# Reading a minibinder interface, swap by swap

Our starting design is an 85-residue minibinder that lays a three-stranded sheet against a largely helical face of a transglutaminase-like superfamily protein. Every structure and outcome here is computed, not measured.

Target: MSLEFLNIANLLTKNQTLNQKIITLFYTVRDIPYGNIGSRNAIDVYKQNKGTCSGKHALLKELYVAIGVEVKEFIVMHSFNEIGVDFPKKVQQILDNTNIVDPHNFIKIKVNNQWLTIDATWNLQLKQFNFPINEIWNGNKSMPISVKCTNEVYETTQPEKLKKELIQKLPKKVQNQRLLFLKECTKWLDSV

Starting design: MRKIISRSVTVRQYPADGEKLLMIVPFAKLENGVALVKGTAKNKEEGEEILEEAIEEAEREGDEELVKALREILEEFRRKVEELE

Computed backbone of the complex, before any changes:
Amino acid sequence: MSLEFLNIANLLTKNQTLNQKIITLFYTVRDIPYGNIGSRNAIDVYKQNKGTCSGKHALLKELYVAIGVEVKEFIVMHSFNEIGVDFPKKVQQILDNTNIVDPHNFIKIKVNNQWLTIDATWNLQLKQFNFPINEIWNGNKSMPISVKCTNEVYETTQPEKLKKELIQKLPKKVQNQRLLFLKECTKWLDSV
Amino acid sequence: MRKIISRSVTVRQYPADGEKLLMIVPFAKLENGVALVKGTAKNKEEGEEILEEAIEEAEREGDEELVKALREILEEFRRKVEELE
Repeated sequence: MSLEFLNIANLLTKNQTLNQKIITLFYTVRDIPYGNIGSRNAIDVYKQNKGTCSGKHALLKELYVAIGVEVKEFIVMHSFNEIGVDFPKKVQQILDNTNIVDPHNFIKIKVNNQWLTIDATWNLQLKQFNFPINEIWNGNKSMPISVKCTNEVYETTQPEKLKKELIQKLPKKVQNQRLLFLKECTKWLDSV
Repeated sequence: MRKIISRSVTVRQYPADGEKLLMIVPFAKLENGVALVKGTAKNKEEGEEILEEAIEEAEREGDEELVKALREILEEFRRKVEELE
């Protein structure tokens, strides 16, 4: 257990019940602006106040573990072409030319002896572009995963390693276009 | 002395276990890209205490740019909380 993440969790959830802490940490991480910062390190996401599903869920996992909540980490394969977001023309053109397949991070947490799906990927500001945001969560049941899921789902204790392996199996063109898509998406989202 | 490039505060009220909680996430971006993120509060009074303590700490350290940023963040916090009411 990292003392640094314990201190952060305590700062964010001072004087709250465990249930309130669980809910507060979800909203705190969900509202970190989505964007690629070149690191998936949980502390970098916190300090830079920006991250993708990978880094944001690494941070959320560390915060939940710090307050004694059990966490499982998952990867699901999906296509950004099917997410239904109102991308700007430059970003949409990449999707029009290539099926952008991506491994998506989410987690599950144990609450009242049940495993609940948690997905804090998209910040609330992105609602204006029709991102599939988990806007409201009361802590009592699973929320939807924030992408159009396929049946290709993995539980893993090393999501970064598995994600790299899954990406490397994609055709080289798809790998290159995926990187271009993420870069252009981040540029767009930084401008809004 | 590090210059503040931008500053903001997110203020969001959300239901939690039968209570309304108030999330406050102050953020300051510095010249070298380092961000300052401070606390989540349960209510307006607690949020003011967090920001006032941060201002006092910045004053003790002589960080005049951070003091200015935090005071502006405190005023923005107050406006945003009043808008929720």

On the binder's first strand, Arg12 forms a salt bridge with target Asp31, Tyr14 lies across Ile23, Thr24 and Tyr27, and Ala16 nestles against Gln20 and Ile23. The second strand contributes Glu19, Leu21, Met23 and Phe27, and the third adds Thr40.

All swaps are in the binder. Each mutant is built from, and compared with, the baseline: the best design so far.

## Alanine 16 to aspartate, alanine 35 to arginine

If these swaps were the only difference from the baseline, would binding stay the same?

Prediction: No, it would fall sharply.

The mutant has no reliable docked position. Ala35 has no steady target contact, whereas Ala16 sits against target Gln20 and Ile23. A charge beside that greasy isoleucine is the likelier culprit, though neither swap is tested alone.

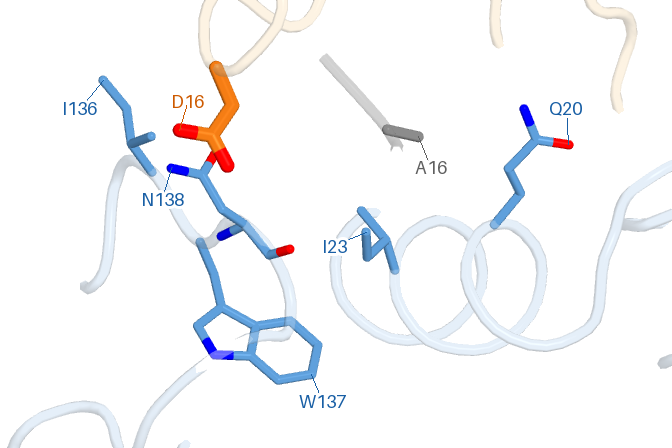
Alanine 16 to aspartate, overlaid on the baseline pose near target Gln20 and Ile23, with the old side chain gray, the new orange and target residues blue. Here and below, any dashes link polar atoms that lie close in one sampled model; the text follows the consensus of the predictions, so the two can differ.

## Alanine 35 to methionine, valine 37 to threonine

Is binding increased, decreased or unchanged by this pair?

Prediction: Essentially unchanged.

Position 35 still makes no lasting contact. Thr37 meets target Tyr46, which valine does not, but to no evident benefit. The baseline stays.

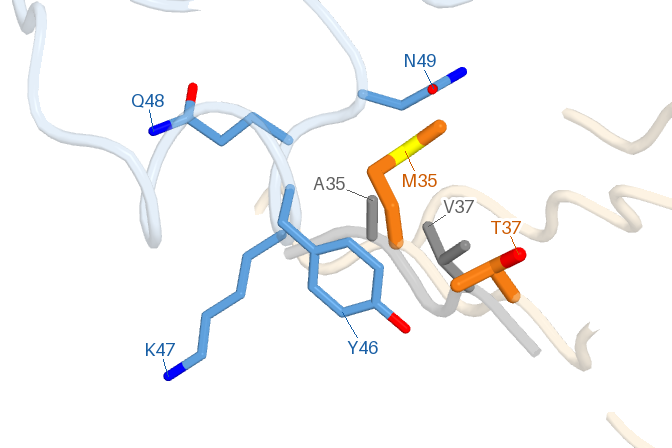
Valine 37 to threonine and alanine 35 to methionine, with target Tyr46 through Asn49.

## Tyrosine 14 to tryptophan, proline 15 to valine, aspartate 17 to leucine, threonine 40 to leucine

How is binding affected?

Prediction: Very negatively.

No convincing complex emerges. Tryptophan is bulkier than Tyr14 and lacks its hydroxyl, a natural partner for target Thr24. The leucines replace polar residues beside target Asn19 and Thr24, while Pro15 only skims the surface. Blame could be shared.

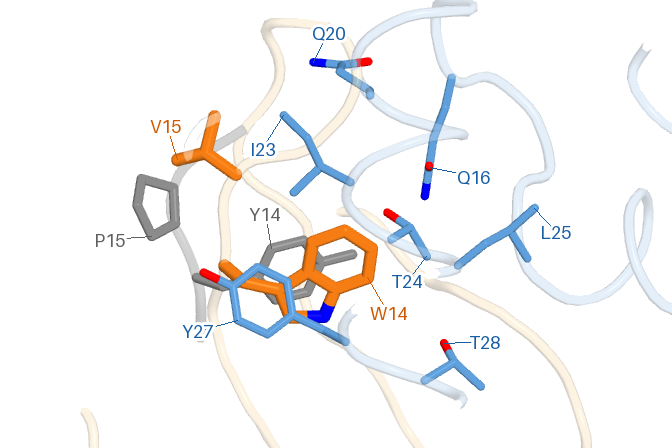
Tyrosine 14 to tryptophan and proline 15 to valine, overlaid on the baseline pose near target Ile23, Thr24 and Tyr27.

## Leucine 21 to lysine, phenylalanine 27 to methionine, glycine 39 to aspartate, lysine 42 to arginine

Do these swaps improve the binder?

Prediction: It appears not; binding worsens greatly.

Docking becomes uncertain. In the baseline, Leu21 rests on target Gln16 and Gln20, Phe27 on Asn49, and Lys42 brushes Asn15. Gly39 lies near target Leu11 and Leu12, plausibly poor company for a carboxylate, but the effects cannot be separated.

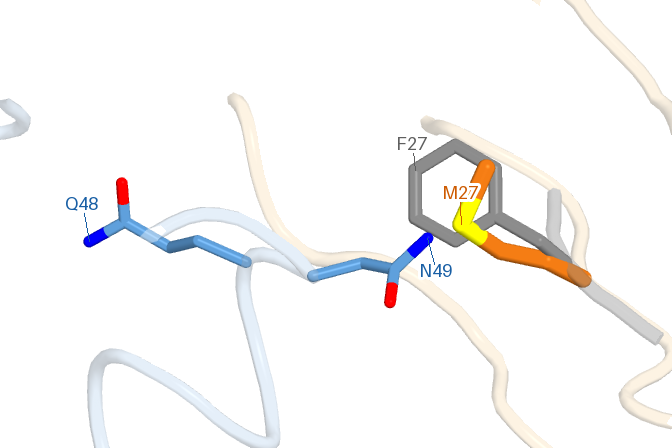
Phenylalanine 27 to methionine, overlaid on the baseline pose near target Gln48 and Asn49.

## Tyrosine 14 to methionine, alanine 16 to glutamate, methionine 23 to phenylalanine, lysine 42 to glutamate

Does this set leave binding intact?

Prediction: No, it impairs binding severely.

The model cannot place the mutant confidently. Position 14 gives up its ring and its hydrogen bond to target Thr24, position 16 gains a charge, and a rigid ring replaces flexible Met23 against target Tyr27, Thr28 and Asp31. Any could matter, as could the charge reversal at 42.

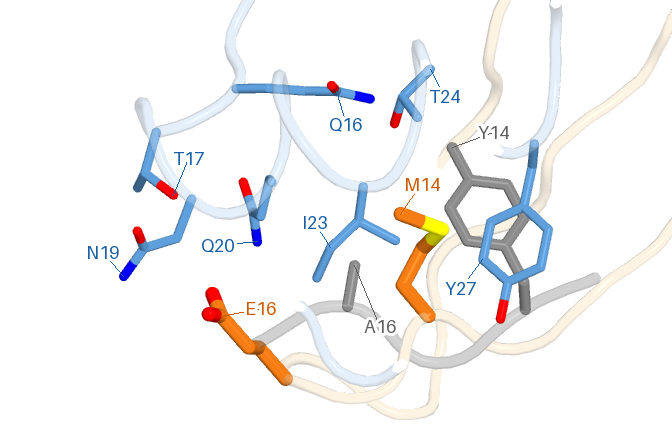
Tyrosine 14 to methionine and alanine 16 to glutamate, with target Gln20, Ile23, Thr24 and Tyr27.

## Proline 15 to tryptophan, alanine 16 to asparagine

Is this pair bad news for binding?

Prediction: Yes, binding suffers badly.

Again there is no dependable pose. Asparagine is neutral, so if position 16 is responsible, size or polarity may matter more than charge. Tryptophan could also crowd the spot where Pro15 grazes target Ile23, Trp137 and Asn138.

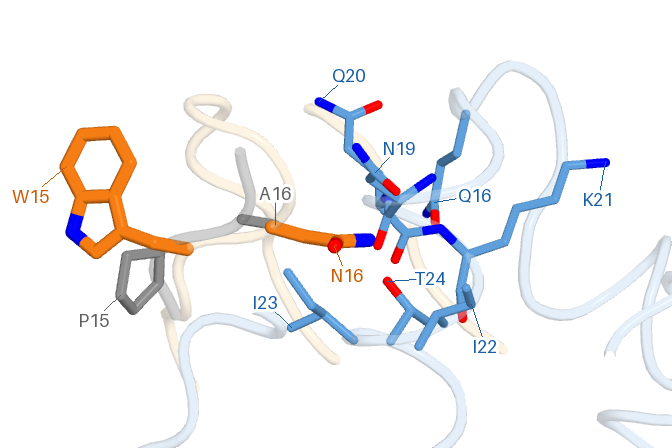
Alanine 16 to asparagine and proline 15 to tryptophan, overlaid on the baseline pose near target Gln20 and Ile23.

## Proline 26 to glycine, threonine 40 to valine

With only these two differences, would binding stay the same?

Prediction: No, it would rise substantially.

The contacts do not explain this. Position 26 stays off the target, and Val40 only brushes target Leu12, Gln16 and Thr24, where threonine sat against Leu12 and Thr24. Binder Met23 also loses target Tyr27, and Phe27 loses Asn49. Perhaps removing proline, which lacks a backbone NH, helps the sheet form. This mutant becomes the baseline.

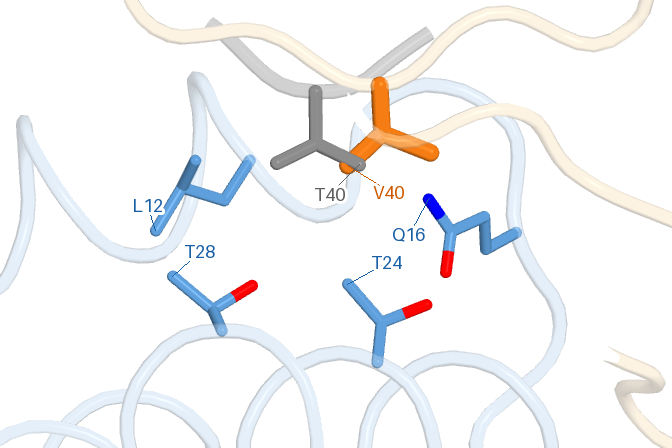
Threonine 40 to valine, with target Leu12, Gln16, Thr24 and Thr28.

## Methionine 23 to glutamine, valine 40 to phenylalanine

Would you classify binding as increased, decreased or unchanged?

Prediction: Greatly decreased.

Gln23 hydrogen-bonds to target Asp31 but gives up methionine's packing on Thr28 and Asp31. Phe40 presses against target Thr24, while binder Tyr14 loses its packing there and Arg12 its packing on Asp31. The larger ring may be displacing better contacts.

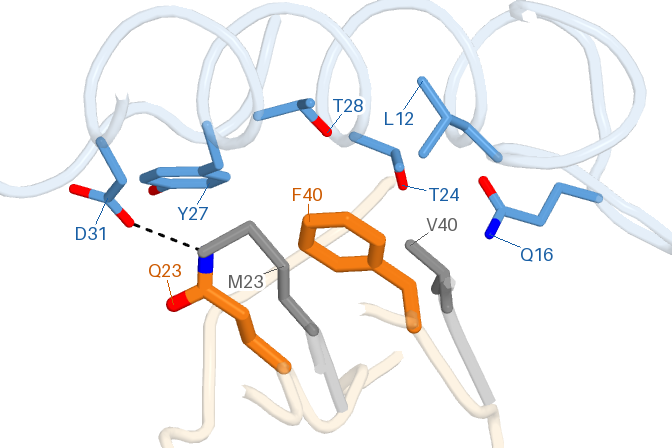
Valine 40 to phenylalanine and methionine 23 to glutamine, with target Thr24, Thr28 and Asp31.

## Lysine 42 to arginine, glutamate 85 to glutamine

How does binding respond?

Prediction: Positively.

Lys42 by now hydrogen-bonds to the backbone of target Asn15. Arginine keeps that bond, though not lysine's packing, and position 85 stays clear of the target. The contacts offer no clear reason for the gain. Both swaps enter the baseline.

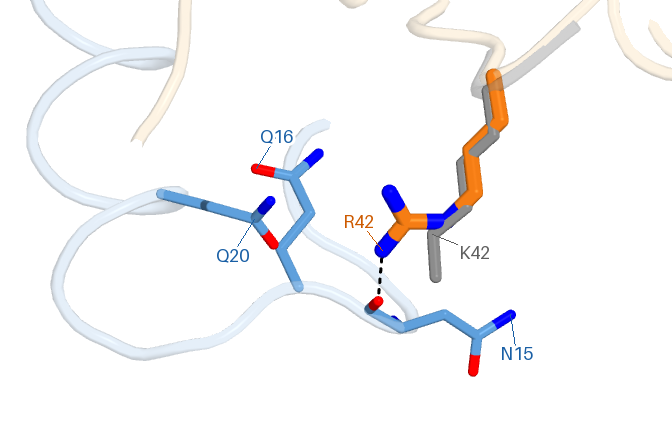
Lysine 42 to arginine, with target Asn15, Gln16 and Gln20.

## Aspartate 17 to glutamate, leucine 30 to phenylalanine

Is the binder improved by this pair?

Prediction: It appears not; little changes.

Asp17 simply rests on target Asn19; the longer glutamate adds hydrogen bonds to Thr17 and Asn19. Binder Leu21 meanwhile loses target Gln16, and position 30 stays outside the interface. Extra hydrogen bonds need not bring a gain, and the baseline stands.

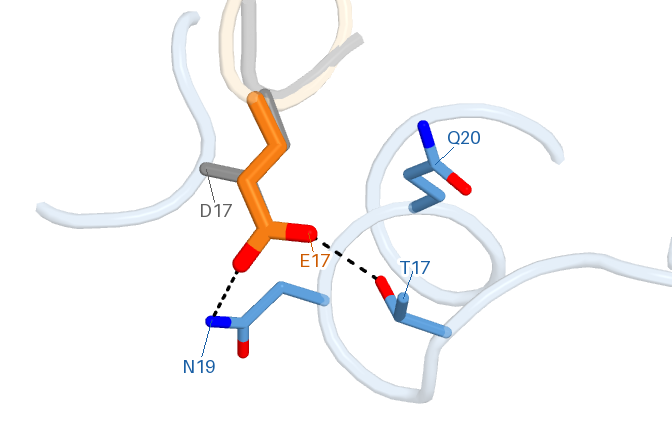
Aspartate 17 to glutamate, with target Thr17, Asn19 and Gln20.

## Alanine 16 to tryptophan, aspartate 17 to isoleucine, leucine 21 to serine, methionine 23 to arginine

Does binding survive these swaps intact?

Prediction: No, it is heavily impaired.

No trustworthy pose remains. Ala16 sits close enough for a backbone hydrogen bond with target Gln20, probably leaving little room for tryptophan. The other swaps alter residues touching target Asn19, Gln16, Thr28 and Asp31, so the cause stays open.

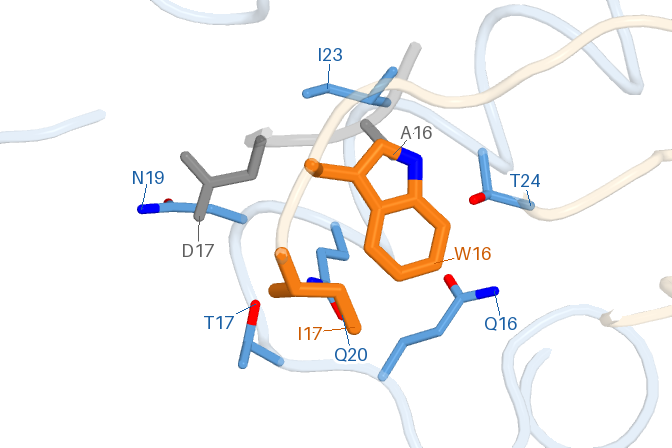
Alanine 16 to tryptophan and aspartate 17 to isoleucine, with target Asn19, Gln20 and Ile23.

## Arginine 12 to leucine, tyrosine 14 to isoleucine, alanine 16 to asparagine, glycine 39 to isoleucine

Do these swaps spell trouble for binding?

Prediction: Yes, serious trouble.

The mutant finds no assured fit. Leucine would relieve Arg12's like-charge encounter with target Arg30, but cannot form the salt bridge to Asp31. Tyr14's ring and hydroxyl go too, and two small residues, 16 and 39, grow.

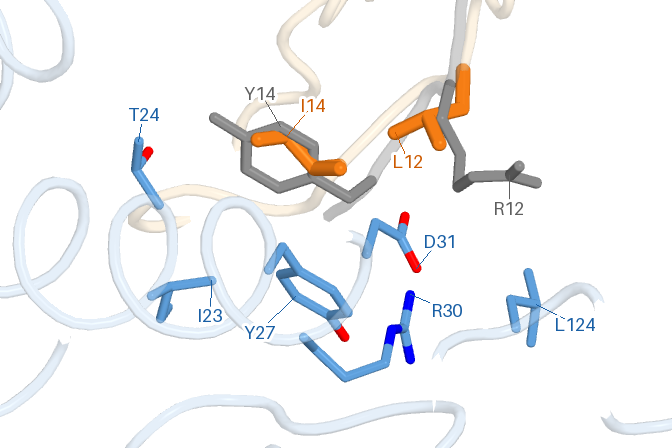
Arginine 12 to leucine and tyrosine 14 to isoleucine, overlaid on the baseline pose near target Tyr27, Arg30 and Asp31.

## Proline 15 to methionine, leucine 36 to glutamate

If nothing else differed, would binding hold steady?

Prediction: No, it would decrease.

Met15, like proline, hardly reaches the target. Leu36 leans on target Asn49, whereas glutamate merely grazes Tyr46 and Lys47. Binder Lys38 also loses its hydrogen bond to Asn49, suggesting that this edge loosens.

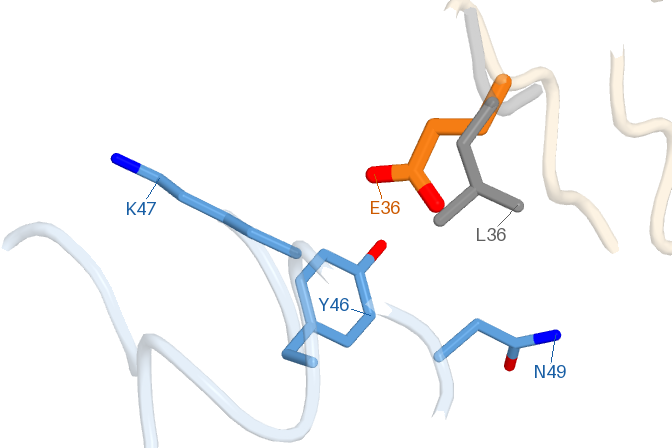
Leucine 36 to glutamate, with target Tyr46, Lys47 and Asn49.

## Proline 15 to glutamate, aspartate 17 to glutamate, valine 25 to threonine, asparagine 32 to aspartate

Is binding now increased, decreased or unchanged?

Prediction: Increased.

Glu17 again hydrogen-bonds to target Thr17 and Asn19, and now also meets Gln20. Positions 15 and 25 remain marginal, and 32 makes no steady contact. Binder Phe27 and Val34 gain target Gln48, and Leu36 gains Tyr46, although Leu21, Met23 and Lys38 each lose a contact. Glu17 brought no gain in its earlier pairing, so it cannot claim the credit. All four swaps join the baseline.

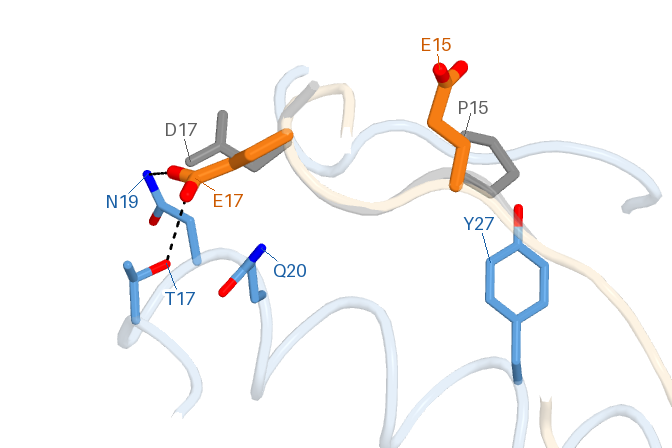
Aspartate 17 to glutamate and proline 15 to glutamate, with target Thr17, Asn19, Gln20 and Tyr27.

## Leucine 36 to isoleucine, glycine 39 to tyrosine

What does this pair do to binding?

Prediction: It weakens it greatly.

Ile36 keeps leucine's contacts with target Tyr46 and Asn49. Tyr39 reaches target Leu11, where glycine only skimmed Leu12, but binder Lys38 loses Leu12 and Val34 loses Gln48. The added bulk may shift the third strand. The baseline stays.

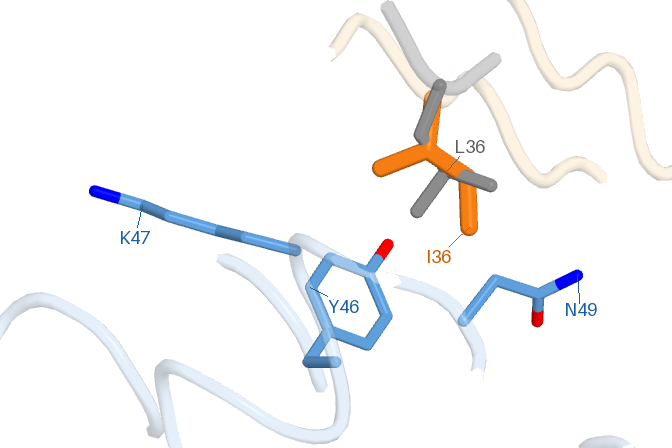
Leucine 36 to isoleucine, with target Tyr46, Lys47 and Asn49.

## What this target wants

The best design carries Glu15, Glu17, Thr25, Gly26, Asp32, Val40, Arg42 and Gln85. It docks confidently and is predicted to bind far better than the start.

Final design: MRKIISRSVTVRQYEAEGEKLLMITGFAKLEDGVALVKGVARNKEEGEEILEEAIEEAEREGDEELVKALREILEEFRRKVEELQ

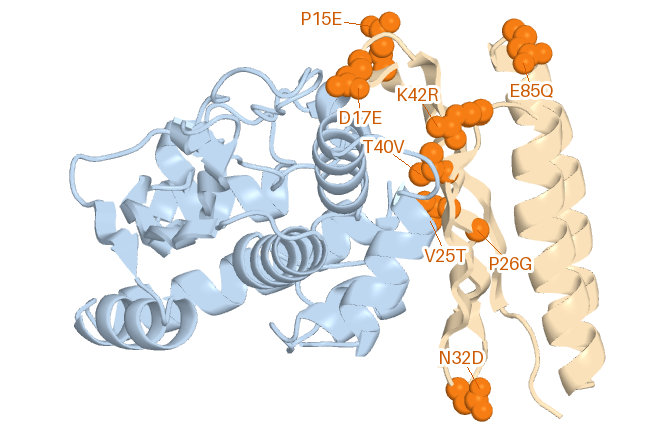
The final complex, target pale blue and binder pale orange, with side chains that differ from the start as orange spheres.

The predictions favor keeping the binder's first strand anchored: positive Arg12 against target Asp31, aromatic Tyr14 across Ile23, Thr24 and Tyr27, and small Ala16 beside Gln20. Flexible, nonpolar Met23 covers target Tyr27 and Thr28.

Around that core, the favored design uses polar side chains: Glu17 and Glu19 for target Thr17, Asn19 and Gln20, and Arg42 for the backbone of Asn15. Nonpolar Phe27, Val34 and Leu36 cover target Tyr46, Gln48 and Asn49, while Lys38 lies along Leu12, Thr28 and Tyr46.

Since swaps always come in groups, each single preference is an inference. Still, the predictions favor glycine at 26 together with valine at 40, and argue against replacing Tyr14, enlarging Ala16 or Gly39, putting a large side chain at 40, or placing a negative charge at 36.